User: An exposed phenylalanine sits beside an alanine-rich helical surface on my target, a stress protein from Enterobacterales. How does my nanobody meet it?

Target: MIRHILFITPADDASADQIKAVRAAFLCIPQQVEGVVSVEWGVNDSPEGKNAGYTHCVLMTFADEAARQRYLPHPAHDALKFIFRPVLREIIVLDFTLAPEDAAAVTLPGG

Starting nanobody: DVQLVESGGGLVQPGGSLRLSCAASESISSSVWMAWYRQGPGEQRELVAVILSGGFTVYADSVKGRFTISRDNAKNMVYLLMSNLRPEDTAVYYCNRAFSTPWGQGTQVTVSS

Predicted complex (target, then binder):
């Protein structure tokens, strides 16, 4: 699995309705591009104050490298960029491929 | 997939207006976005305008203020109202719902004096 993480700052003049439209466009991607497993949208609520000015996060998960390679040139991705360009001021993107040795999880005793 | 048929193109003088229509074979109400693209002579197809299901619209800088995209879900129609047309708007125009393959035939718009 591959994580595709976006940190986002809206433009100063972006309206709440425009931001809702960008959110809707992101959340529709799994239905349009095969192998996009999930898209999650969040507003920063960390109390630590270490967000560096970014206020929103999008977490997209690809099933594998083939899915990412399908997504990057996909017309749905082009349309998504077209939609969000006038609304978002700053976007930082970080991707990583999950390796089993780079994960730790707690298995809770079965209820 | 829904079939989309473009119409309304033609020959028009600079400064003129045209309204393009896109007829869908089935309901488009579930489509998150609908779009118009165009392809000029020897150019790649480019996005012109997008409308989301909630009515929010986005335009290419080259057409902003001159083109208006709209959709009528009850009639399964998408429109592109083009005004103050310029020779550089000459292209085949295509309707699509966030990329449906294959593309339709498109409708030719020619802006010439």
């Amino acid at each position: 699995m591959i994580r595709h993480i976006l940190f986002i700052t809206p433009a100063d003049d972006a309206s709440a309705d425009q931001i809702k439209a960008v959110r809707a466009a992101f959340l529709c991607i799994p239905q349009q591009v095969e192998g996009v497993v999930s898209v999650e949208w969040g507003v920063n609520d960390s109390p630590e104050g270490k967000n560096a000015g970014y206020t929103h996060c999008v977490l997209m998960t690809f099933a594998d490298e083939a899915a990412r390679q399908r997504y990057l040139p996909h017309p749905a991705h082009d349309a998504l960029k077209f939609i969000f360009r006038p609304v978002l001021r700053e976007i930082i993107v970080l991707d990583f491929t999950l390796a089993p040795e780079d994960a730790a999880a707690v298995t809770l005793p079965g209820g | 997939d829904v079939q989309l048929v473009e119409s309304g193109g033609g020959l028009v003088q600079p400064g003129g207006s045209l309204r393009l229509s896109c007829a869908a074979s089935e309901s488009i109400s579930s489509s998150v976005w609908m779009a118009w693209y165009r392809q000029g002579p020897g150019e790649q197809r480019e996005l012109v305008a997008v409308i989301l299901s909630g009515g929010f619209t986005v335009y290419a800088d080259s057409v902003k203020g001159r083109f208006t995209i709209s959709r009528d879900n009850a009639k399964n129609m998408v429109y592109l109202l083009m005004s103050n047309l310029r020779p550089e708007d000459t292209a085949v125009y295509y309707c699509n719902r966030a990329f449906s393959t294959p593309w339709g035939q498109g409708t030719q718009v020619t802006v010439s004096s």

Advisor: The structures and outcomes here are computed predictions, so real binding may differ. That phenylalanine, target Phe82, touches binder Leu47, Val50, Val58 and Ala60. Binder Trp33 in CDR1 spans target Ala25, Gln32, Ala76, Ala79, Leu80 and Ile83. In CDR2, Leu52 and Phe56 meet target Ala21, while Phe99 in CDR3 rests on target Pro75.

User: What do the binder mutations L52I and V58I do?

Advisor: They reduce predicted binding. Leu52 touches target Ala21, and Val58 touches target Phe82 and Ile83, but the mutant has no reliable placement. Both positions stay hydrophobic, so shape may matter.

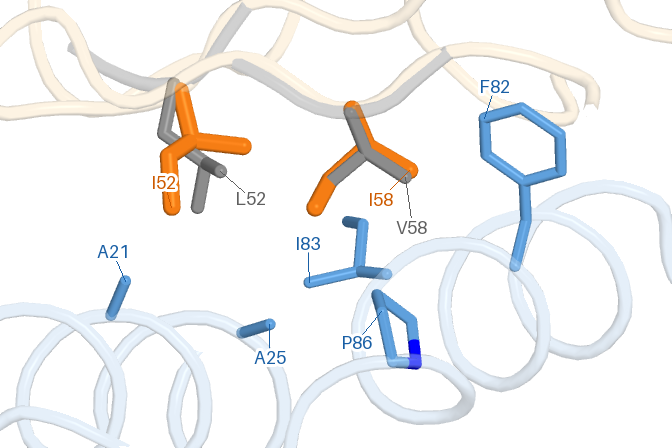
L52I and V58I overlaid on the earlier pose, with old side chains gray, new ones orange, and target residues including Ala21, Phe82 and Ile83 blue. Throughout, dashed lines are the polar contacts of just the one model drawn; a bond that most other predictions lack is treated as absent in the text.

User: And L52S with F99V?

Advisor: This pair is predicted to destabilize the starting complex. No dependable pose emerges, perhaps because the shorter side chains cover less of target Ala21 and Pro75.

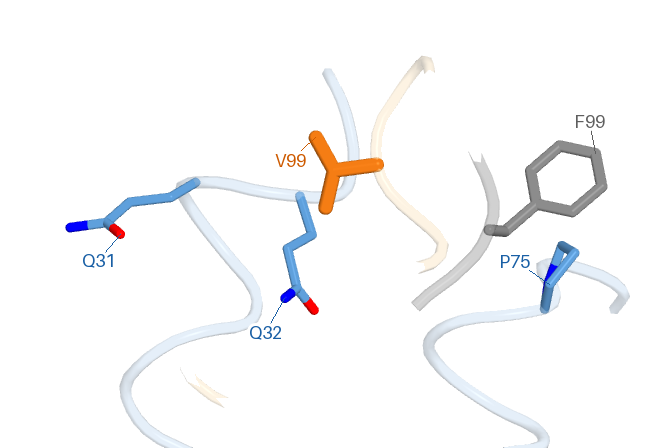
F99V overlaid on the earlier pose, near target Gln31, Gln32 and Pro75.

User: What about L52Y with F56Q?

Advisor: Predicted binding is reduced, so the start remains the best design so far. Both original residues touch target Ala21, whose methyl group may suit polar glutamine poorly, though the mutant's contacts are uncertain.

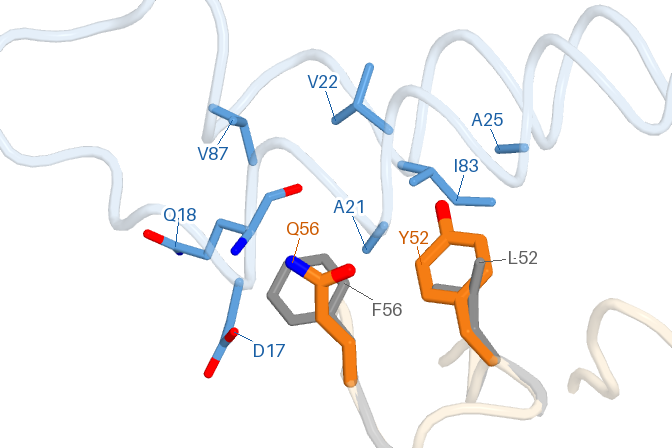
L52Y and F56Q overlaid on the earlier pose, near target Gln18, Ala21 and Val87.

User: And W33F with L52Y?

Advisor: Predicted binding is greatly improved, and both mutations carry forward. The pose shifts: Phe33 keeps tryptophan's contacts with target Ala25 and Ile83 and trades the rest for Ala21, Ala24 and Cys28. Tyr52 reaches target Lys20 as well as Ala21. Binder Phe99 leaves target Pro75 and gains Ala25, Cys28 and Ile29, while binder Val58 loses target Ile83. The smaller ring at 33 may make room for Phe99, but neither mutation is tested alone.

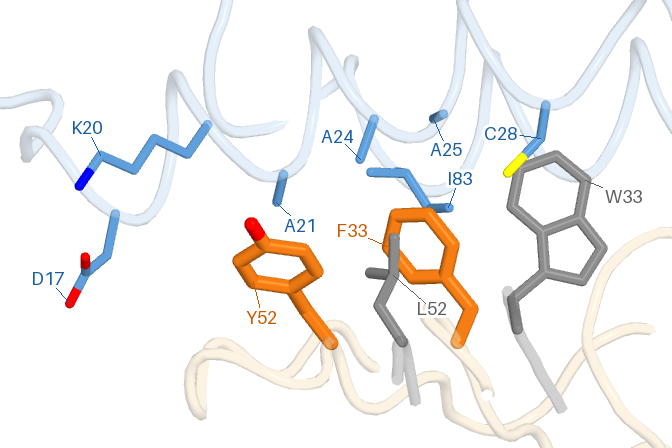
W33F and L52Y with target Lys20, Ala21, Ala24, Ala25, Cys28 and Ile83.

User: From there, what does F99L do?

Advisor: Predicted binding is essentially unchanged, and Phe99 stays. Leucine keeps target Gln32, Ala76 and Ala79 but gives up Ala25, Cys28, Ile29, Leu80 and Ile83. Binder Val32 picks up target Cys28, which may compensate.

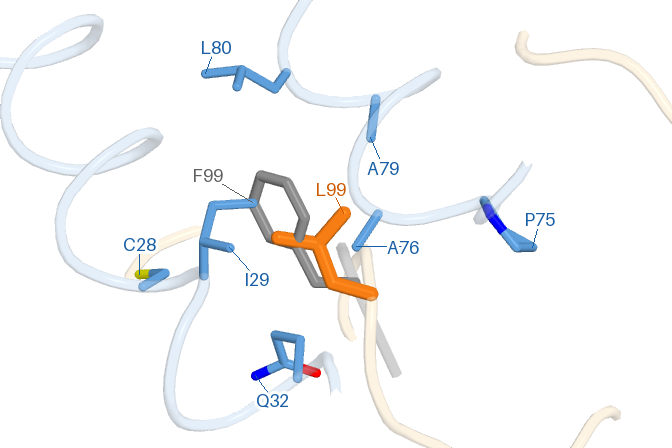
F99L with target Cys28, Gln32, Ala76 and Ala79.

User: How about G54N with F56Y?

Advisor: Together they are predicted to destabilize the complex severely. Gly54 grazes target Asp17, and Phe56 lies against target Gln18, Ala21 and Val87. The mutant cannot be placed reliably, and either mutation could be responsible.

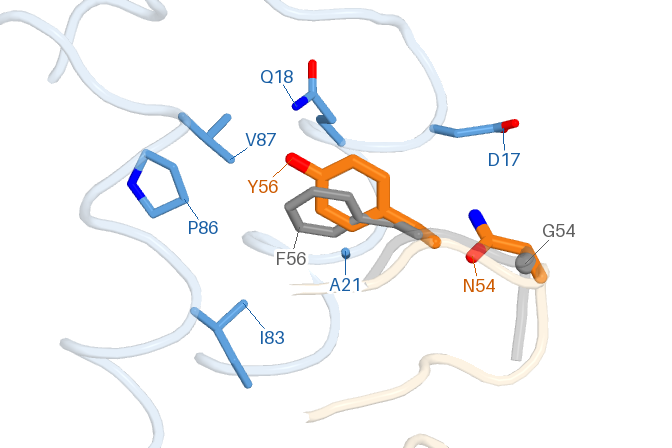
G54N and F56Y overlaid on the earlier pose, near target Asp17, Gln18 and Val87.

User: Y52A with F99L?

Advisor: Predicted binding is sharply reduced, and the pose becomes uncertain. Since F99L alone is tolerated, the likely cause is removing the tyrosine ring from target Lys20 and Ala21.

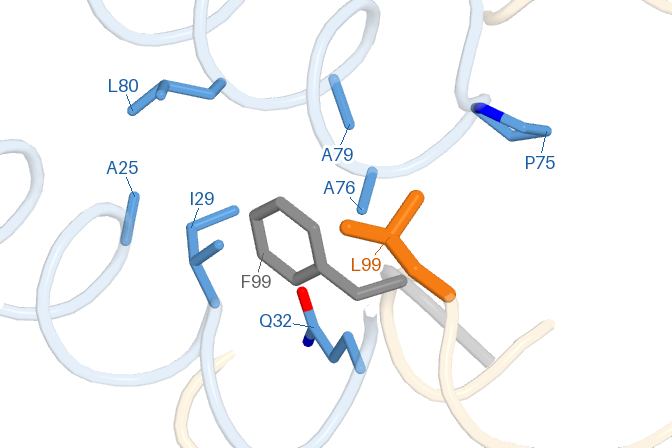
F99L with target Ala25, Ile29, Gln32 and Ala79.

User: What if the pair is Y52S and F99V?

Advisor: Strong destabilization is predicted, with no clear docking. Serine probably cannot cover target Lys20 and Ala21 as tyrosine does, and valine may be too short to bridge target Ala25 and Ala79.

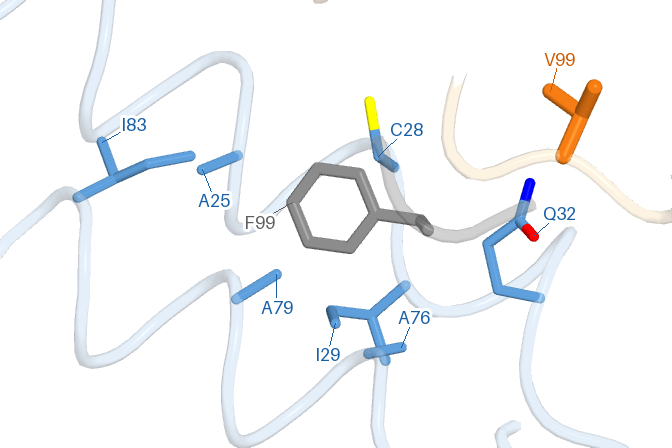
F99V overlaid on the earlier pose, near target Ala25, Cys28 and Ala79.

User: And Y52A with F99V?

Advisor: Again, predicted binding is greatly reduced. The new contacts are unresolved, but losing both rings plausibly leaves hydrophobic surface around target Ala21 and Ala79 uncovered.

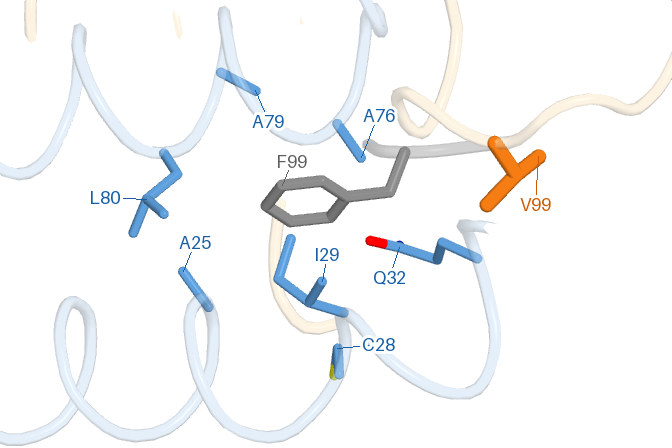
F99V with target Ile29, Gln32, Ala76 and Leu80.

User: What does F33I do alone?

Advisor: It reduces predicted binding steeply and leaves no trustworthy pose. Phe33 lies across target Ala21, Ala24, Ala25, Cys28 and Ile83, a patch of mostly small side chains that may suit a flat ring better than a branched chain.

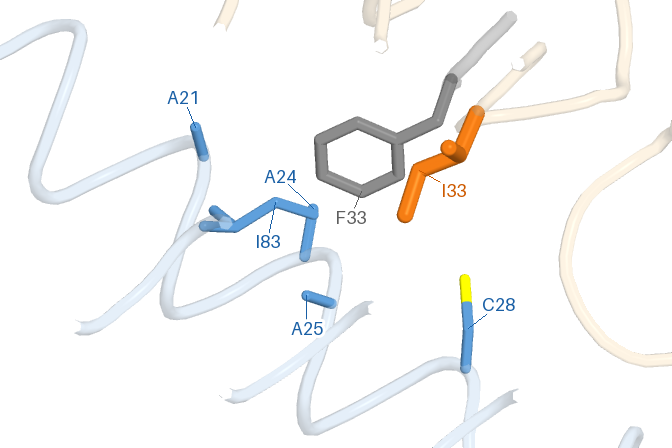
F33I with target Ala21, Ala24, Ala25, Cys28 and Ile83.

User: How do F56H and V58I fare?

Advisor: The predicted complex is much less stable, and its geometry is unclear. Histidine is more polar than the phenylalanine beside target Ala21 and Val87, and isoleucine might crowd valine's place against target Phe82 and Pro86.

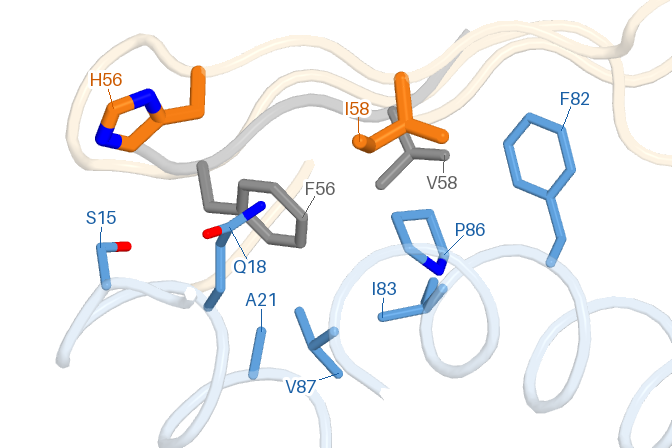
F56H and V58I with target Gln18, Ala21, Phe82, Pro86 and Val87.

User: F33Y with Y59R?

Advisor: Predicted binding is heavily reduced, without a settled pose. A hydroxyl may be costly to bury where Phe33 meets the target's alanines. Tyr59 only brushes target Phe82, but a charged replacement could also contribute.

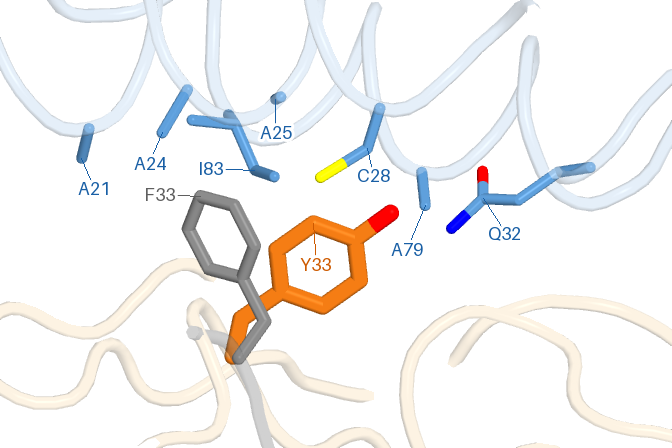
F33Y with target Ala21, Ala24, Ala25 and Ile83.

User: What about F56Y by itself?

Advisor: Predicted binding is improved, making this the best design so far. Tyr56 keeps target Gln18, Ala21 and Val87 and adds a hydrogen bond to the backbone of target Ile83. That bond may outweigh binder Phe33 losing target Cys28 and binder Phe99 losing target Ile29. The result also implicates G54N in the earlier double mutant.

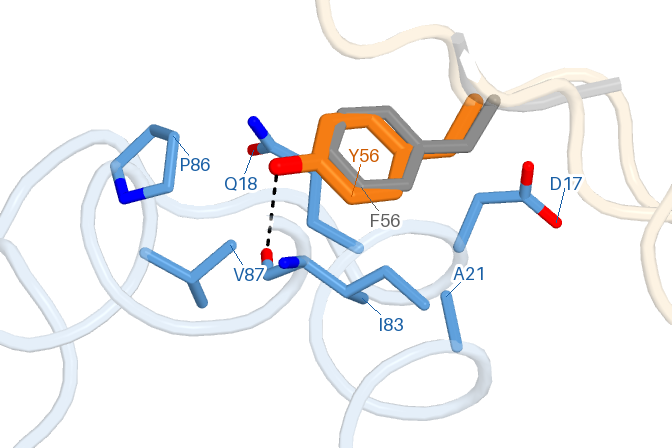
F56Y with target Gln18, Ala21, Ile83 and Val87.

User: On that design, Y56T with Y59M?

Advisor: These are predicted to destabilize the complex greatly. No reliable pose remains, but threonine probably cannot match tyrosine's reach to target Val87 and the Ile83 backbone. The effect of replacing binder Tyr59, at the fringe of target Phe82, cannot be separated out.

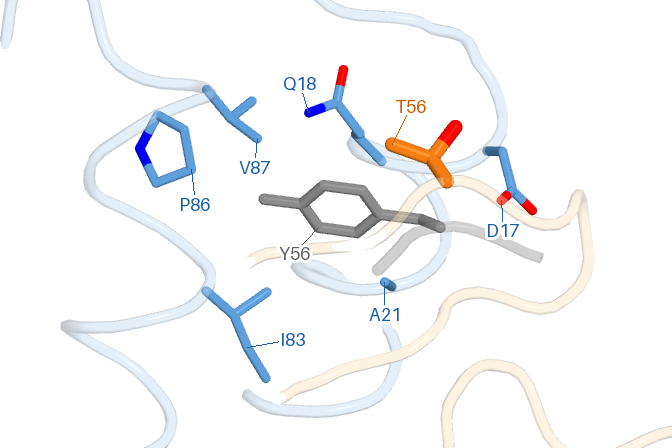
Y56T with target Gln18, Ala21, Ile83 and Val87.

User: And V58P with A98L?

Advisor: The pair is predicted to stabilize the complex, and both mutations are kept. Pro58 retains target Phe82 and exchanges Pro86 for Ile83. Leu98 reaches target Ala79 and Ile83, whereas alanine has no lasting contact. Target Ile83 also gains binder Tyr56 and loses binder Phe99. Fuller hydrophobic enclosure of Ile83 may explain the gain, though neither mutation can be credited alone.

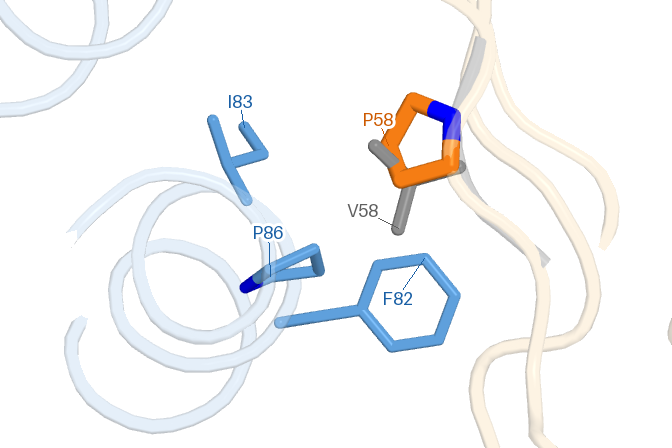
V58P with target Phe82, Ile83 and Pro86.

User: What happens with F33L?

Advisor: Predicted binding is greatly reduced. Leucine holds target Ala24 and Ala25 but loses Ala21 and Ile83, and binder Ala60 leaves target Phe82. A new hydrogen bond from binder Ser53 to target Asp17 apparently cannot make up for the ring that bridges the helices.

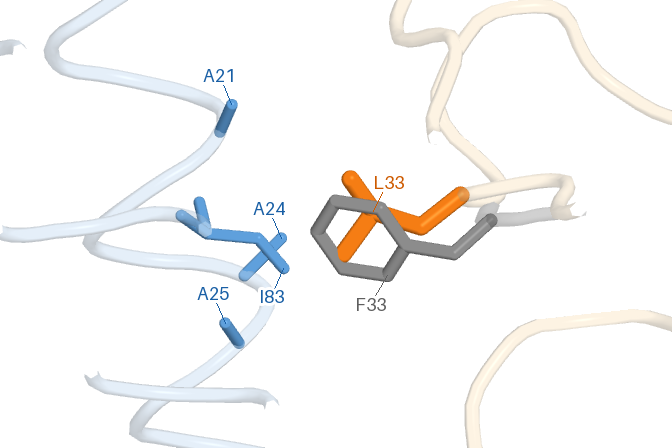
F33L with target Ala21, Ala24, Ala25 and Ile83.

User: And G54S?

Advisor: It is predicted to be strongly destabilizing, leaving the pose undefined. Glycine's faint contact with target Asp17 does not explain this. Taken with G54N, it suggests that the loop needs a backbone shape that glycine adopts most easily.

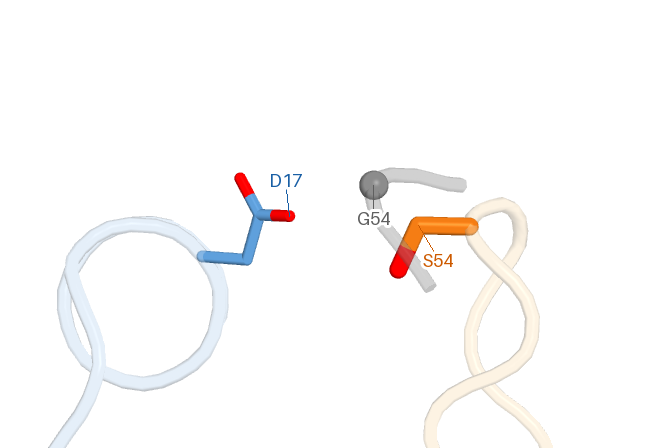
G54S with target Asp17.

User: What about F33R with F99W?

Advisor: A large reduction in binding is predicted, with no credible placement. Arginine brings charge to the nonpolar patch under Phe33. Tryptophan may crowd the space where Phe99 touches target Ala25, Cys28, Gln32, Ala76 and Ala79 and hydrogen-bonds through its own backbone to Gln32.

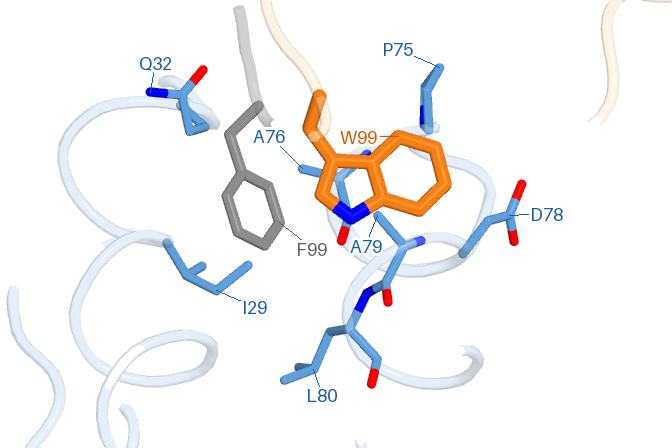
F99W overlaid on the earlier pose, near target Gln32, Ala76 and Ala79.

User: Which design is best overall?

Advisor: The one carrying W33F, L52Y, F56Y, V58P and A98L. Its predicted binding is greatly improved over the start, and its interface is modelled with confidence.

Final nanobody: DVQLVESGGGLVQPGGSLRLSCAASESISSSVFMAWYRQGPGEQRELVAVIYSGGYTPYADSVKGRFTISRDNAKNMVYLLMSNLRPEDTAVYYCNRLFSTPWGQGTQVTVSS

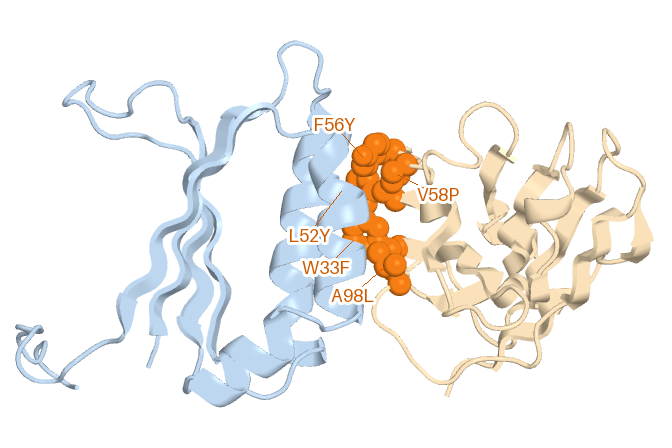
The whole final complex, with the target pale blue, the binder pale orange and the side chains that differ from the start as orange spheres.

User: So what does this target want from a binder?

Advisor: The predictions favor close hydrophobic coverage of its helices. On the binder, that means phenylalanine at 33 across the target's alanines and Ile83, tyrosine at 52 over target Lys20 and Ala21, and tyrosine at 56 to hydrogen-bond with the target's Ile83 backbone. Binder Leu47, Val50, Pro58, Ala60 and Leu98 supply nonpolar surface around target Ala79, Phe82 and Ile83. Phenylalanine suits binder position 99, with leucine comparable in the one background where it is tested alone.

The predictions also favor keeping binder Gly54. They argue against branched or more polar replacements for Phe33, small residues at 52, and smaller polar side chains at 56, although much of that evidence comes from paired mutations.